Target, an F-box domain-containing protein from Lichtheimia ramosa: MTWVALEELLETLESASAKGHHDQVLVDSTAACIQLTQLYVRFLDLRAKTLAIRGQFDRALDDTATMQQLAPTSALSYLREGYIHDMRGLRREAIRVYDQGLNQVSTEDPAYQLVVKAKSSSEEALNYRLDFMSRLPPDILSNIVPRFVGDAAISSAKVYPYLDVSRTWHRVIPTMTSLHFYFGSTTDFGSRT

Starting binder, a nanobody of 124 residues: DVQLVESGGGLVQPGGSLRLSCAYSGSLFRLAGADWYRQAPGKERELVAGIDNFPNPGADSTNYADSVKGRFTISRDSAKNTVYLQMNSLKPEDTAVYYCNAIFGYFATFAGYWGQGTQVTVSS

Predicted starting complex, target first:
């Protein structure tokens, strides 16, 4: 639809309104709002993609949040946000967003399968990383893990991402004597099955 | 509207090769992903291979059924609007009608399309 075509539509509806055709104006203007919202969401997707390519992730995620508010049942925002998290290697965050999409997008929507496949891809990437680490000898893990979390006292929120990396890491980190834990308010991380 | 046309099927001996093509038309739509399915006589339709082009068209993601891994390769050529299935080391159990299924984006919505199928027969 061109900008000229949009102006012509508005003039047509103004004329119909002037003639008292209010039901026609409501139907046609409602349909136009739906179409324009879908177009706006598509432009937001392109902008979010471009911002992410340029490393401006916070601005990209602001756009995906807007897409989600405007079109919560469209797969587009969930696929875009999940991909942004995947680009950053944040596989658990990507999976969480894809799960939101699976709850909101109709199973009859062809894009439902795109979200399923995207989630599976992120799960495989996460499992490959965790499997690699599970093959490391425990003494190698003991040398690696302290360098990731440091030797100072650590809040549980700083450690939980590392504890969720693999079942091996979750078992090993609490037993290492070089780490100190203090507990305050913790961010809930979803458990994985 | 989008139209999908499969081609490249035929009769081949065990161990042989075939290349299936799924050509699509429709300049207003963007390919988001495509799958190849097959259906043998008396069996349910099953997924063979898939290629996903969304959300980043420059980083295609592929997947395969266990029965075809290492023998089949899915690919695409965006300049020709075509998805390919290269089938090597063909076996009699690969005999089926092969269908292309593709998902296209239009604004914030998506639509799926099926081709009519192409016969592949692997026989000694």
């Amino acid at each position: 639809m061109t900008w000229v075509a949009l102006e012509e539509l508005l003039e047509t509806l103004e004329s119909a309104s002037a003639k008292g055709h209010h039901d026609q104006v409501l139907v046609d203007s409602t349909a136009a709002c739906i179409q324009l919202t879908q177009l706006y969401v598509r432009f937001l997707d392109l902008r979010a993609k471009t911002l992410a390519i340029r490393g401006q992730f916070d601005r990209a995620l602001d756009d995906t949040a807007t897409m989600q508010q405007l079109a919560p049942t469209s797969a587009l925002s969930y696929l875009r946000e999940g991909y942004i998290h995947d680009m950053r290697g944040l596989r658990r965050e990507a999976i969480r967003v894809y799960d939101q999409g699976l709850n909101q997008v109709s199973t009859e929507d062809p894009a439902y399968q795109l979200v399923v496949k995207a989630k599976s891809s992120s799960e495989e990437a996460l499992n490959y990383r965790l499997d690699f680490m599970s093959r490391l000898p425990p003494d190698i893990l003991s040398n690696i893990v302290p360098r990731f979390v440091g030797d100072a006292a650590i809040s549980s929120a700083k450690v939980y991402p590392y504890l969720d990396v693999s079942r091996t890491w979750h078992r090993v980190i609490p037993t290492m004597t070089s780490l100190h834990f203090y507990f305050g308010s913790t961010t809930d991380f979803g458990s994985r099955t | 509207d989008v139209q999908l046309v499969e081609s490249g099927g035929g009769l081949v001996q065990p161990g042989g090769s075939l290349r299936l093509s799924c050509a699509y038309s429709g300049s207003l739509f963007r390919l988001a992903g495509a799958d190849w399915y097959r259906q043998a006589p008396g069996k349910e339709r099953e997924l063979v291979a898939g290629i996903d082009n969304f959300p980043n068209p420059g980083a295609d993601s592929t997947n395969y059924a266990d029965s075809v891994k290492g023998r089949f390769t899915i690919s695409r050529d965006s300049a020709k609007n075509t998805v390919y299935l290269q089938m090597n080391s063909l076996k009699p159990e690969d005999t089926a009608v092969y269908y292309c299924n593709a998902i296209f984006g239009y604004f914030a919505t998506f639509a799926g399309y099926w081709g009519q199928g192409t016969q592949v027969t692997v026989s000694s």

The site was largely helical, with nonpolar target residues such as L76, L79 and L114 accompanied by charged ones such as R42 and K117. The binder's CDR2 lay against target L76 to Y83, CDR3 reached from target Q38 to L114, and binder D35 and D52 formed salt bridges with target K117. Residues are numbered sequentially along each chain, not by an antibody scheme. All structures and binding changes were computed from predicted interfaces, and none was measured. Each variant was compared with the baseline, the best design up to that point.

## Positions 30 and 111

The R30->N + A111->Q variant was predicted to bind less tightly than the starting design. In CDR1, R30 had rested against target R42 despite their like charges, while binder A111 in CDR3 had only grazed target P110. No reliable pose emerged to explain the loss, and both mutations were dropped.

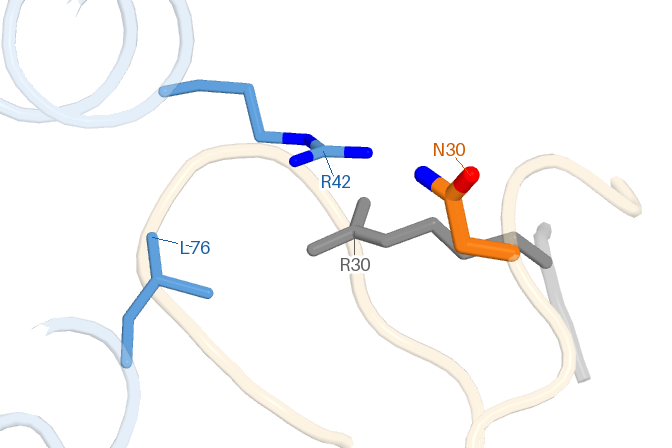
R30->N near target R42 and L76, with the old side chain in gray, the new in orange and target residues in blue. Throughout, dashed lines are the polar contacts of just the one model drawn; the description keeps to bonds found in a majority of the models.

## Positions 56 and 107

Swapping in N56->Y + F107->L gave a stronger predicted binder and a new baseline. In CDR3, leucine retained the phenylalanine's packing against target Q38 and L39. In CDR2, tyrosine lost the asparagine's hydrogen bond to target Y83 and only brushed that ring. Binder P57 now met Y83, while P55 lost its backbone hydrogen bond to target R80. These exchanges did not clearly explain the gain.

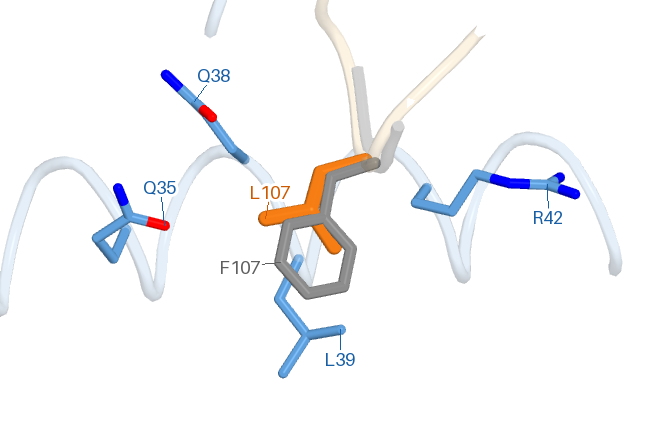
F107->L beside target Q35, Q38, L39 and R42.

## Positions 105 and 112

The computed effect of G105->L + G112->S was an improvement, and both CDR3 mutations were kept. L105 lay against target R42 and L76, where glycine had made no lasting contact, and S112 sat more firmly on target P110. Binder R30 left its packing against R42, and the L107 backbone hydrogen-bonded to that arginine. P55 met target L79 and recovered its bond to R80. Replacing the glycines plausibly filled empty space and steadied the loop.

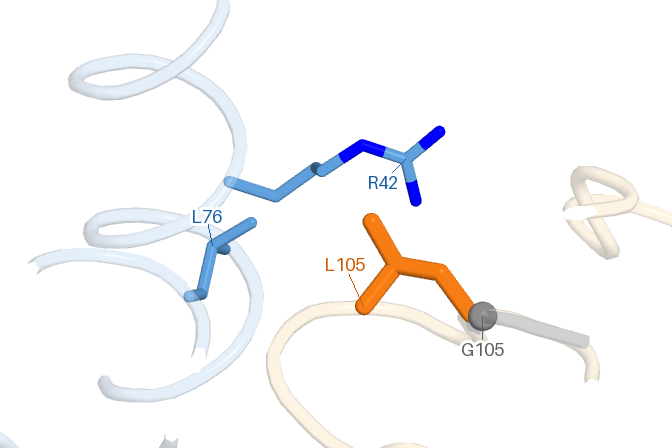
G105->L beside target R42 and L76.

## Positions 29, 106 and 111

For F29->Y + Y106->R + A111->S, the model indicated improved binding, and all three entered the baseline. Binder residue 29, in CDR1, had no stable target contact before or after. R106 grazed target R42, where tyrosine had grazed both Q38 and R42, and S111 remained at the edge of target P110. Binder F54 gained contact with target D45, but the mutated residues' own contacts offered little explanation.

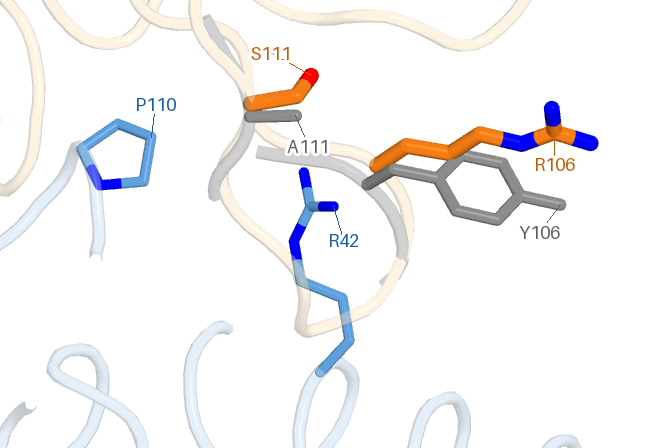
Y106->R + A111->S with target R42 and P110.

## Position 54

Carrying F54->Y, the binder was predicted to be little different from the baseline, which stayed unchanged. The CDR2 ring still lay against target D45, L76 and L79, and the hydroxyl added a hydrogen bond to D45. That bond may only have repaid the cost of stripping water from the polar groups.

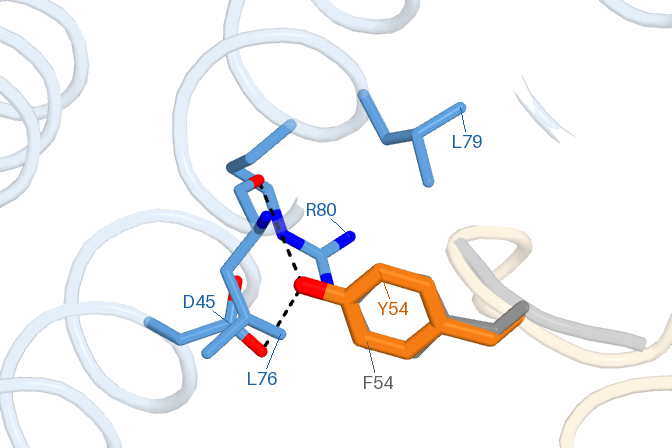
F54->Y among target D45, L76, L79 and R80.

## Position 57

P57->F appeared to leave predicted affinity higher, and it was carried forward. Proline at this CDR2 position had touched target K49, I53 and Y83. Phenylalanine kept these partners and reached target A52 and M87, while binder F54 gained contact with target R80. The larger ring probably covered this mostly nonpolar patch more fully.

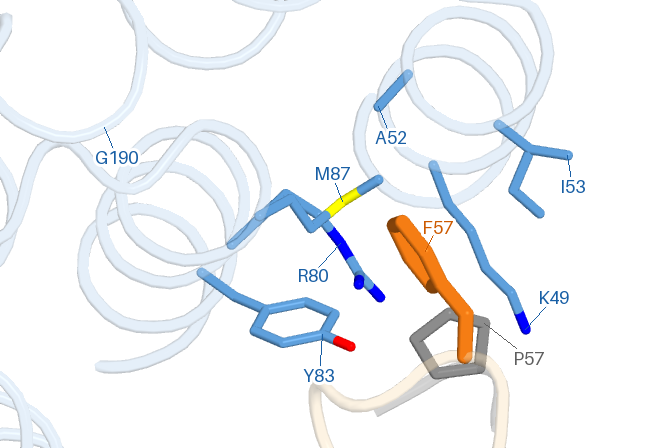
P57->F among target K49, A52, I53, Y83 and M87.

## Positions 56 and 103

The Y56->L + I103->P variant was expected to bind far less tightly and was set aside. Binder Y56 had rested on target Y83, and I103 on target P110 and L114. The variant could not be placed with confidence. Proline may have distorted the start of CDR3, although the loss of the ring at 56 could also have contributed.

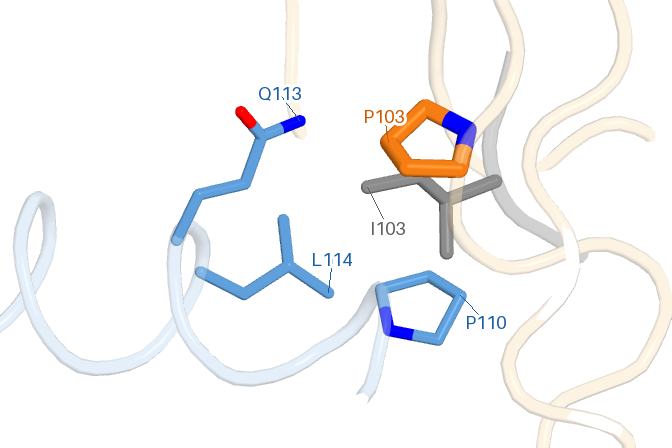
I103->P laid onto the earlier design's pose, with target P110, Q113 and L114.

## Positions 30 and 56

Introducing R30->E + Y56->T yielded a weaker predicted binder, and neither was kept. E30 replaced a like-charge pairing with a salt bridge to target R42, and T56 still touched target Y83. Binder F110 gained target L79, but D35 lost its bridge to target K117, F54 lost target D45, and P55 no longer packed against target R80. The new charge pair apparently did not offset the disturbance elsewhere.

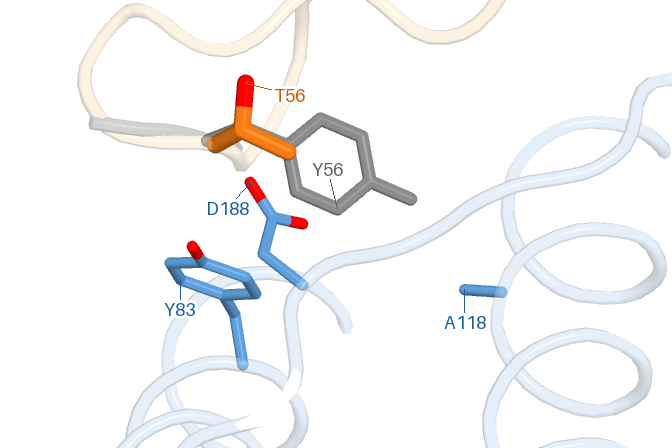
Y56->T with target Y83, A118 and D188.

## Positions 54 and 108

Judged against the baseline, F54->D + A108->T caused a large reduction in modelled binding and was rejected. T108 preserved the alanine's contacts with target Q38 and V41 and its backbone hydrogen bond to target S74. D54, however, held none of the ring's contacts with target D45, L76, L79 and R80. The pose shifted, with binder P55 leaving target L79 and F57 leaving target A52 and Y83. A small carboxylate facing leucines and another aspartate was the likelier cause, though it was not tested alone.

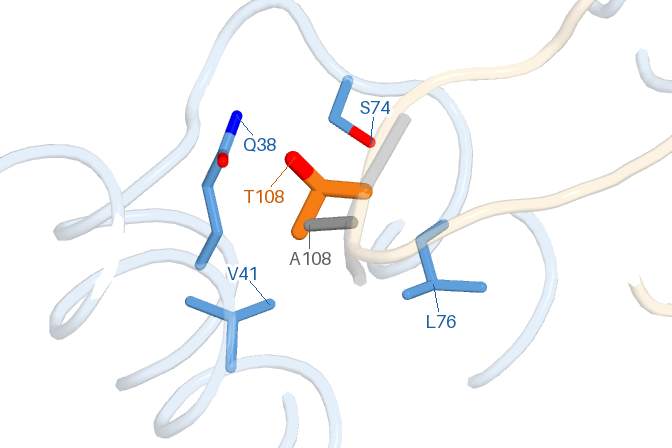
A108->T beside target Q38, V41, S74 and L76.

## Positions 30, 35 and 52

The model returned severely impaired binding for R30->S + D35->G + D52->L, and the baseline stood. Besides removing the arginine near target R42, the mutations eliminated both binder aspartates that paired with target K117, of which D52 had also touched target L114. Leaving the lysine without a countercharge may have been costly, but there was no dependable pose to confirm this.

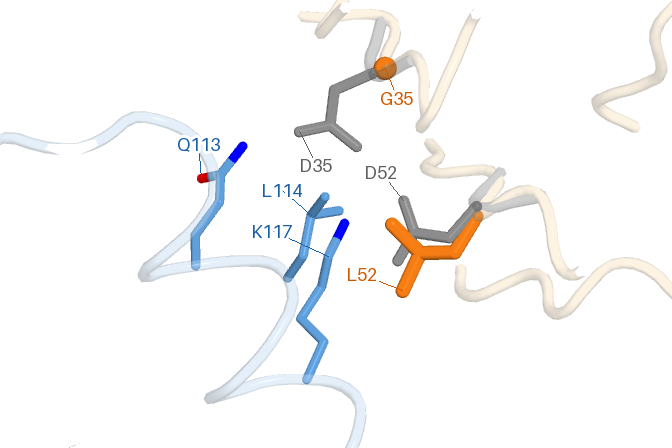
D52->L + D35->G laid onto the earlier design's pose, with target Q113, L114 and K117.

## Positions 30, 105 and 107

With R30->W + L105->Q + L107->Q, the binder was predicted to be much weaker, and none was retained. W30 hardly reached target R42. Q105 still lay against target R42 and L76, whereas Q107 kept target Q38 but lost L39 and the backbone bond to R42. Polar amides probably suited the target's leucines poorly, although the tryptophan's share was unknown.

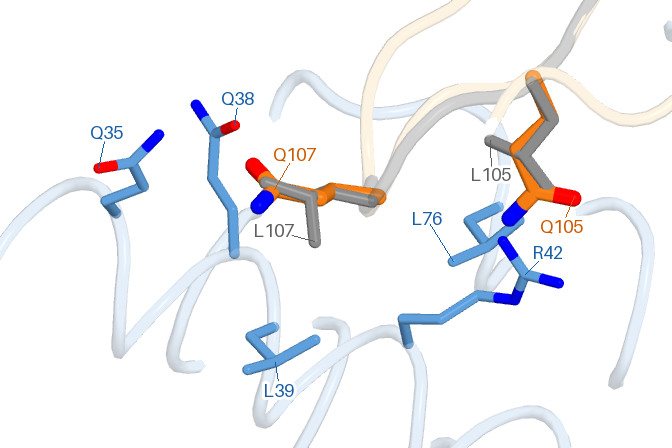
L107->Q + L105->Q with target Q38, L39, R42 and L76.

## Positions 30, 52 and 103

R30->I + D52->E + I103->A seemed to lower predicted affinity, and the variant was discarded. I30 only skimmed target R42. E52 maintained the salt bridge to target K117 but packed against that lysine instead of L114. A103 lost target L114 and scarcely met P110, and binder F110 lost target A75. Thinner nonpolar packing around L114 was a plausible cause.

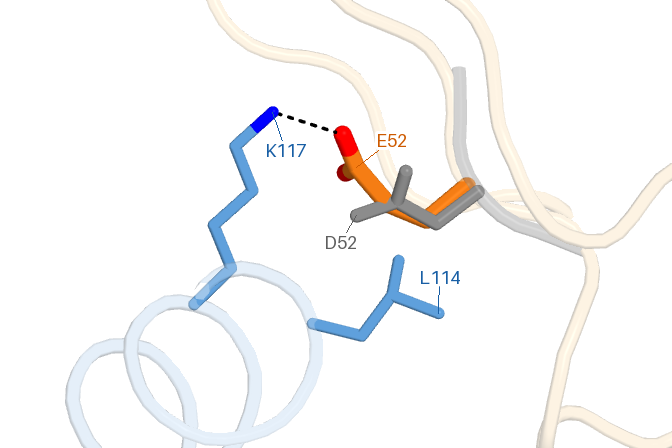
D52->E beside target L114 and K117.

## Positions 56 and 106

The Y56->P + R106->D variant was computed to bind far less tightly and went no further. P56 touched target R80 in place of Y83, and D106 made no persistent contact, despite carrying the opposite charge to target R42. Binder F54 lost target D45 and R80, and P55 lost target L79. A second consecutive proline may have bent CDR2 away from its seat.

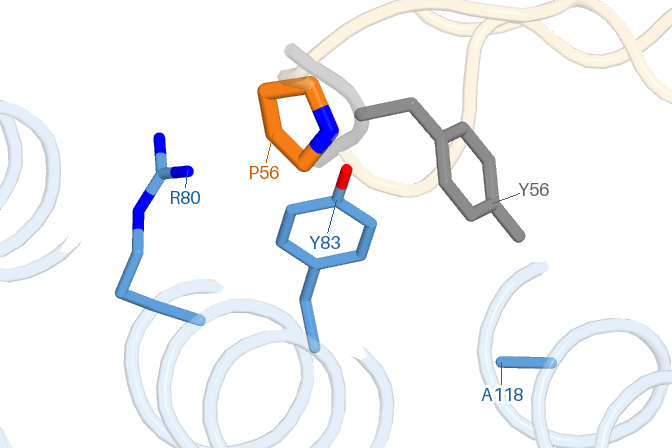
Y56->P with target R80, Y83 and A118.

## Positions 57 and 112

Substituting F57->Y + S112->T left a weaker binder in the model, so the baseline was unchanged. Y57 kept target K49, I53, Y83 and M87 but lost A52, while T112 rested on target P110 as serine had. The hydroxyl may have fitted the nonpolar patch poorly, although an effect of the bulkier threonine could not be excluded.

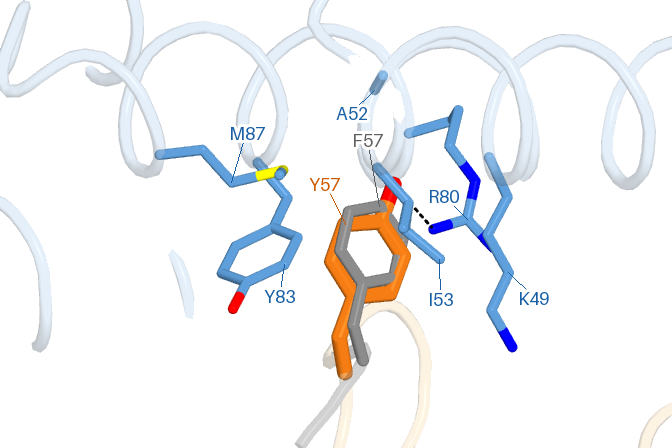
F57->Y among target K49, A52, I53, Y83 and M87.

## Positions 107 and 109

The predicted effect of L107->G + T109->G was a reduction in binding, and both were dropped. G107 kept the backbone hydrogen bond to target R42 but gave up packing against target Q38 and L39. G109 lost the threonine's hydrogen bond to Q38. The glycines probably both uncovered this helix and loosened CDR3.

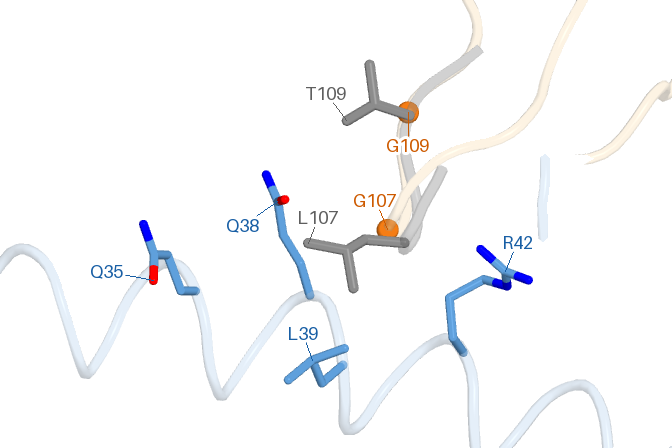
L107->G + T109->G with target Q35, Q38, L39 and R42.

## Positions 57 and 107

Modelling of F57->P + L107->G pointed to impaired binding, and the baseline held. The restored proline touched target K49, I53 and Y83 but missed A52 and M87, while G107 again retained only its backbone bond to target R42. The result agreed with the earlier gain from phenylalanine at 57, though both mutations removed packing.

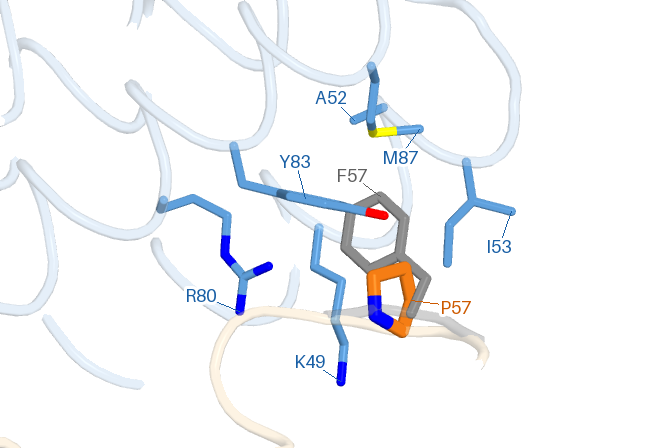
F57->P among target K49, A52, I53, Y83 and M87.

## Positions 52 and 54

Bearing D52->V + F54->Y, the binder was expected to bind about as well as the baseline, which it did not replace. V52 gave up the salt bridge but packed against target L114 and K117. Y54 kept the ring's contacts and again hydrogen-bonded to target D45, while binder F110 lost target A75. Since F54->Y alone had been neutral in an earlier baseline, the charge at 52 seemed dispensable, at least with binder D35 still present.

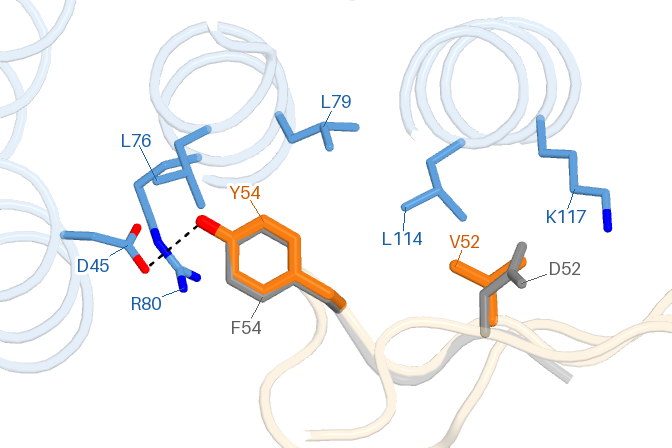
F54->Y + D52->V with target D45, L76, L79, R80, L114 and K117.

## The resulting design

The best design overall was the baseline established by P57->F: DVQLVESGGGLVQPGGSLRLSCAYSGSLYRLAGADWYRQAPGKERELVAGIDNFPYFGADSTNYADSVKGRFTISRDSAKNTVYLQMNSLKPEDTAVYYCNAIFLRLATFSSYWGQGTQVTVSS

It carried F29->Y + N56->Y + P57->F + G105->L + Y106->R + F107->L + A111->S + G112->S. Its interface was modelled with confidence, and it was predicted to bind far better than the starting nanobody.

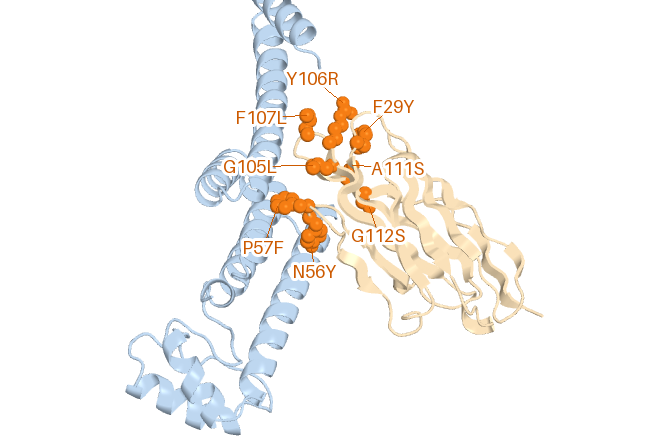
The final complex, with the target in pale blue, the binder in pale orange and side chains that differ from the start as orange spheres.

## What the predictions favored

The predictions favored broad nonpolar coverage by two binder loops. In CDR2, this meant phenylalanine or tyrosine at 54 against target L76 and L79, and phenylalanine at 57 on the patch formed by target A52, I53, Y83 and M87. In CDR3, it meant I103 against target P110 and L114, and leucines at 105 and 107 against target L76 and L39, respectively. Binder P55 and F110 contributed packing but were never varied.

Polar support came from binder D35 pairing with target K117, T109 bonding to target Q38, and backbone bonds to target R42, S74 and R80. Position 52 appeared to accept either aspartate or valine. Every variant replacing binder R30 or Y56 fared worse, although neither residue was changed alone.

The changes to avoid, inferred mostly from combined mutations, were a carboxylate at 54, proline at 56 or 103, glutamine or glycine in place of the CDR3 leucines, a smaller residue at 57 or 103, and removal of both acids facing target K117. An added hydrogen bond or salt bridge did not by itself ensure better predicted binding, whereas the clearest gain came from extending nonpolar contact.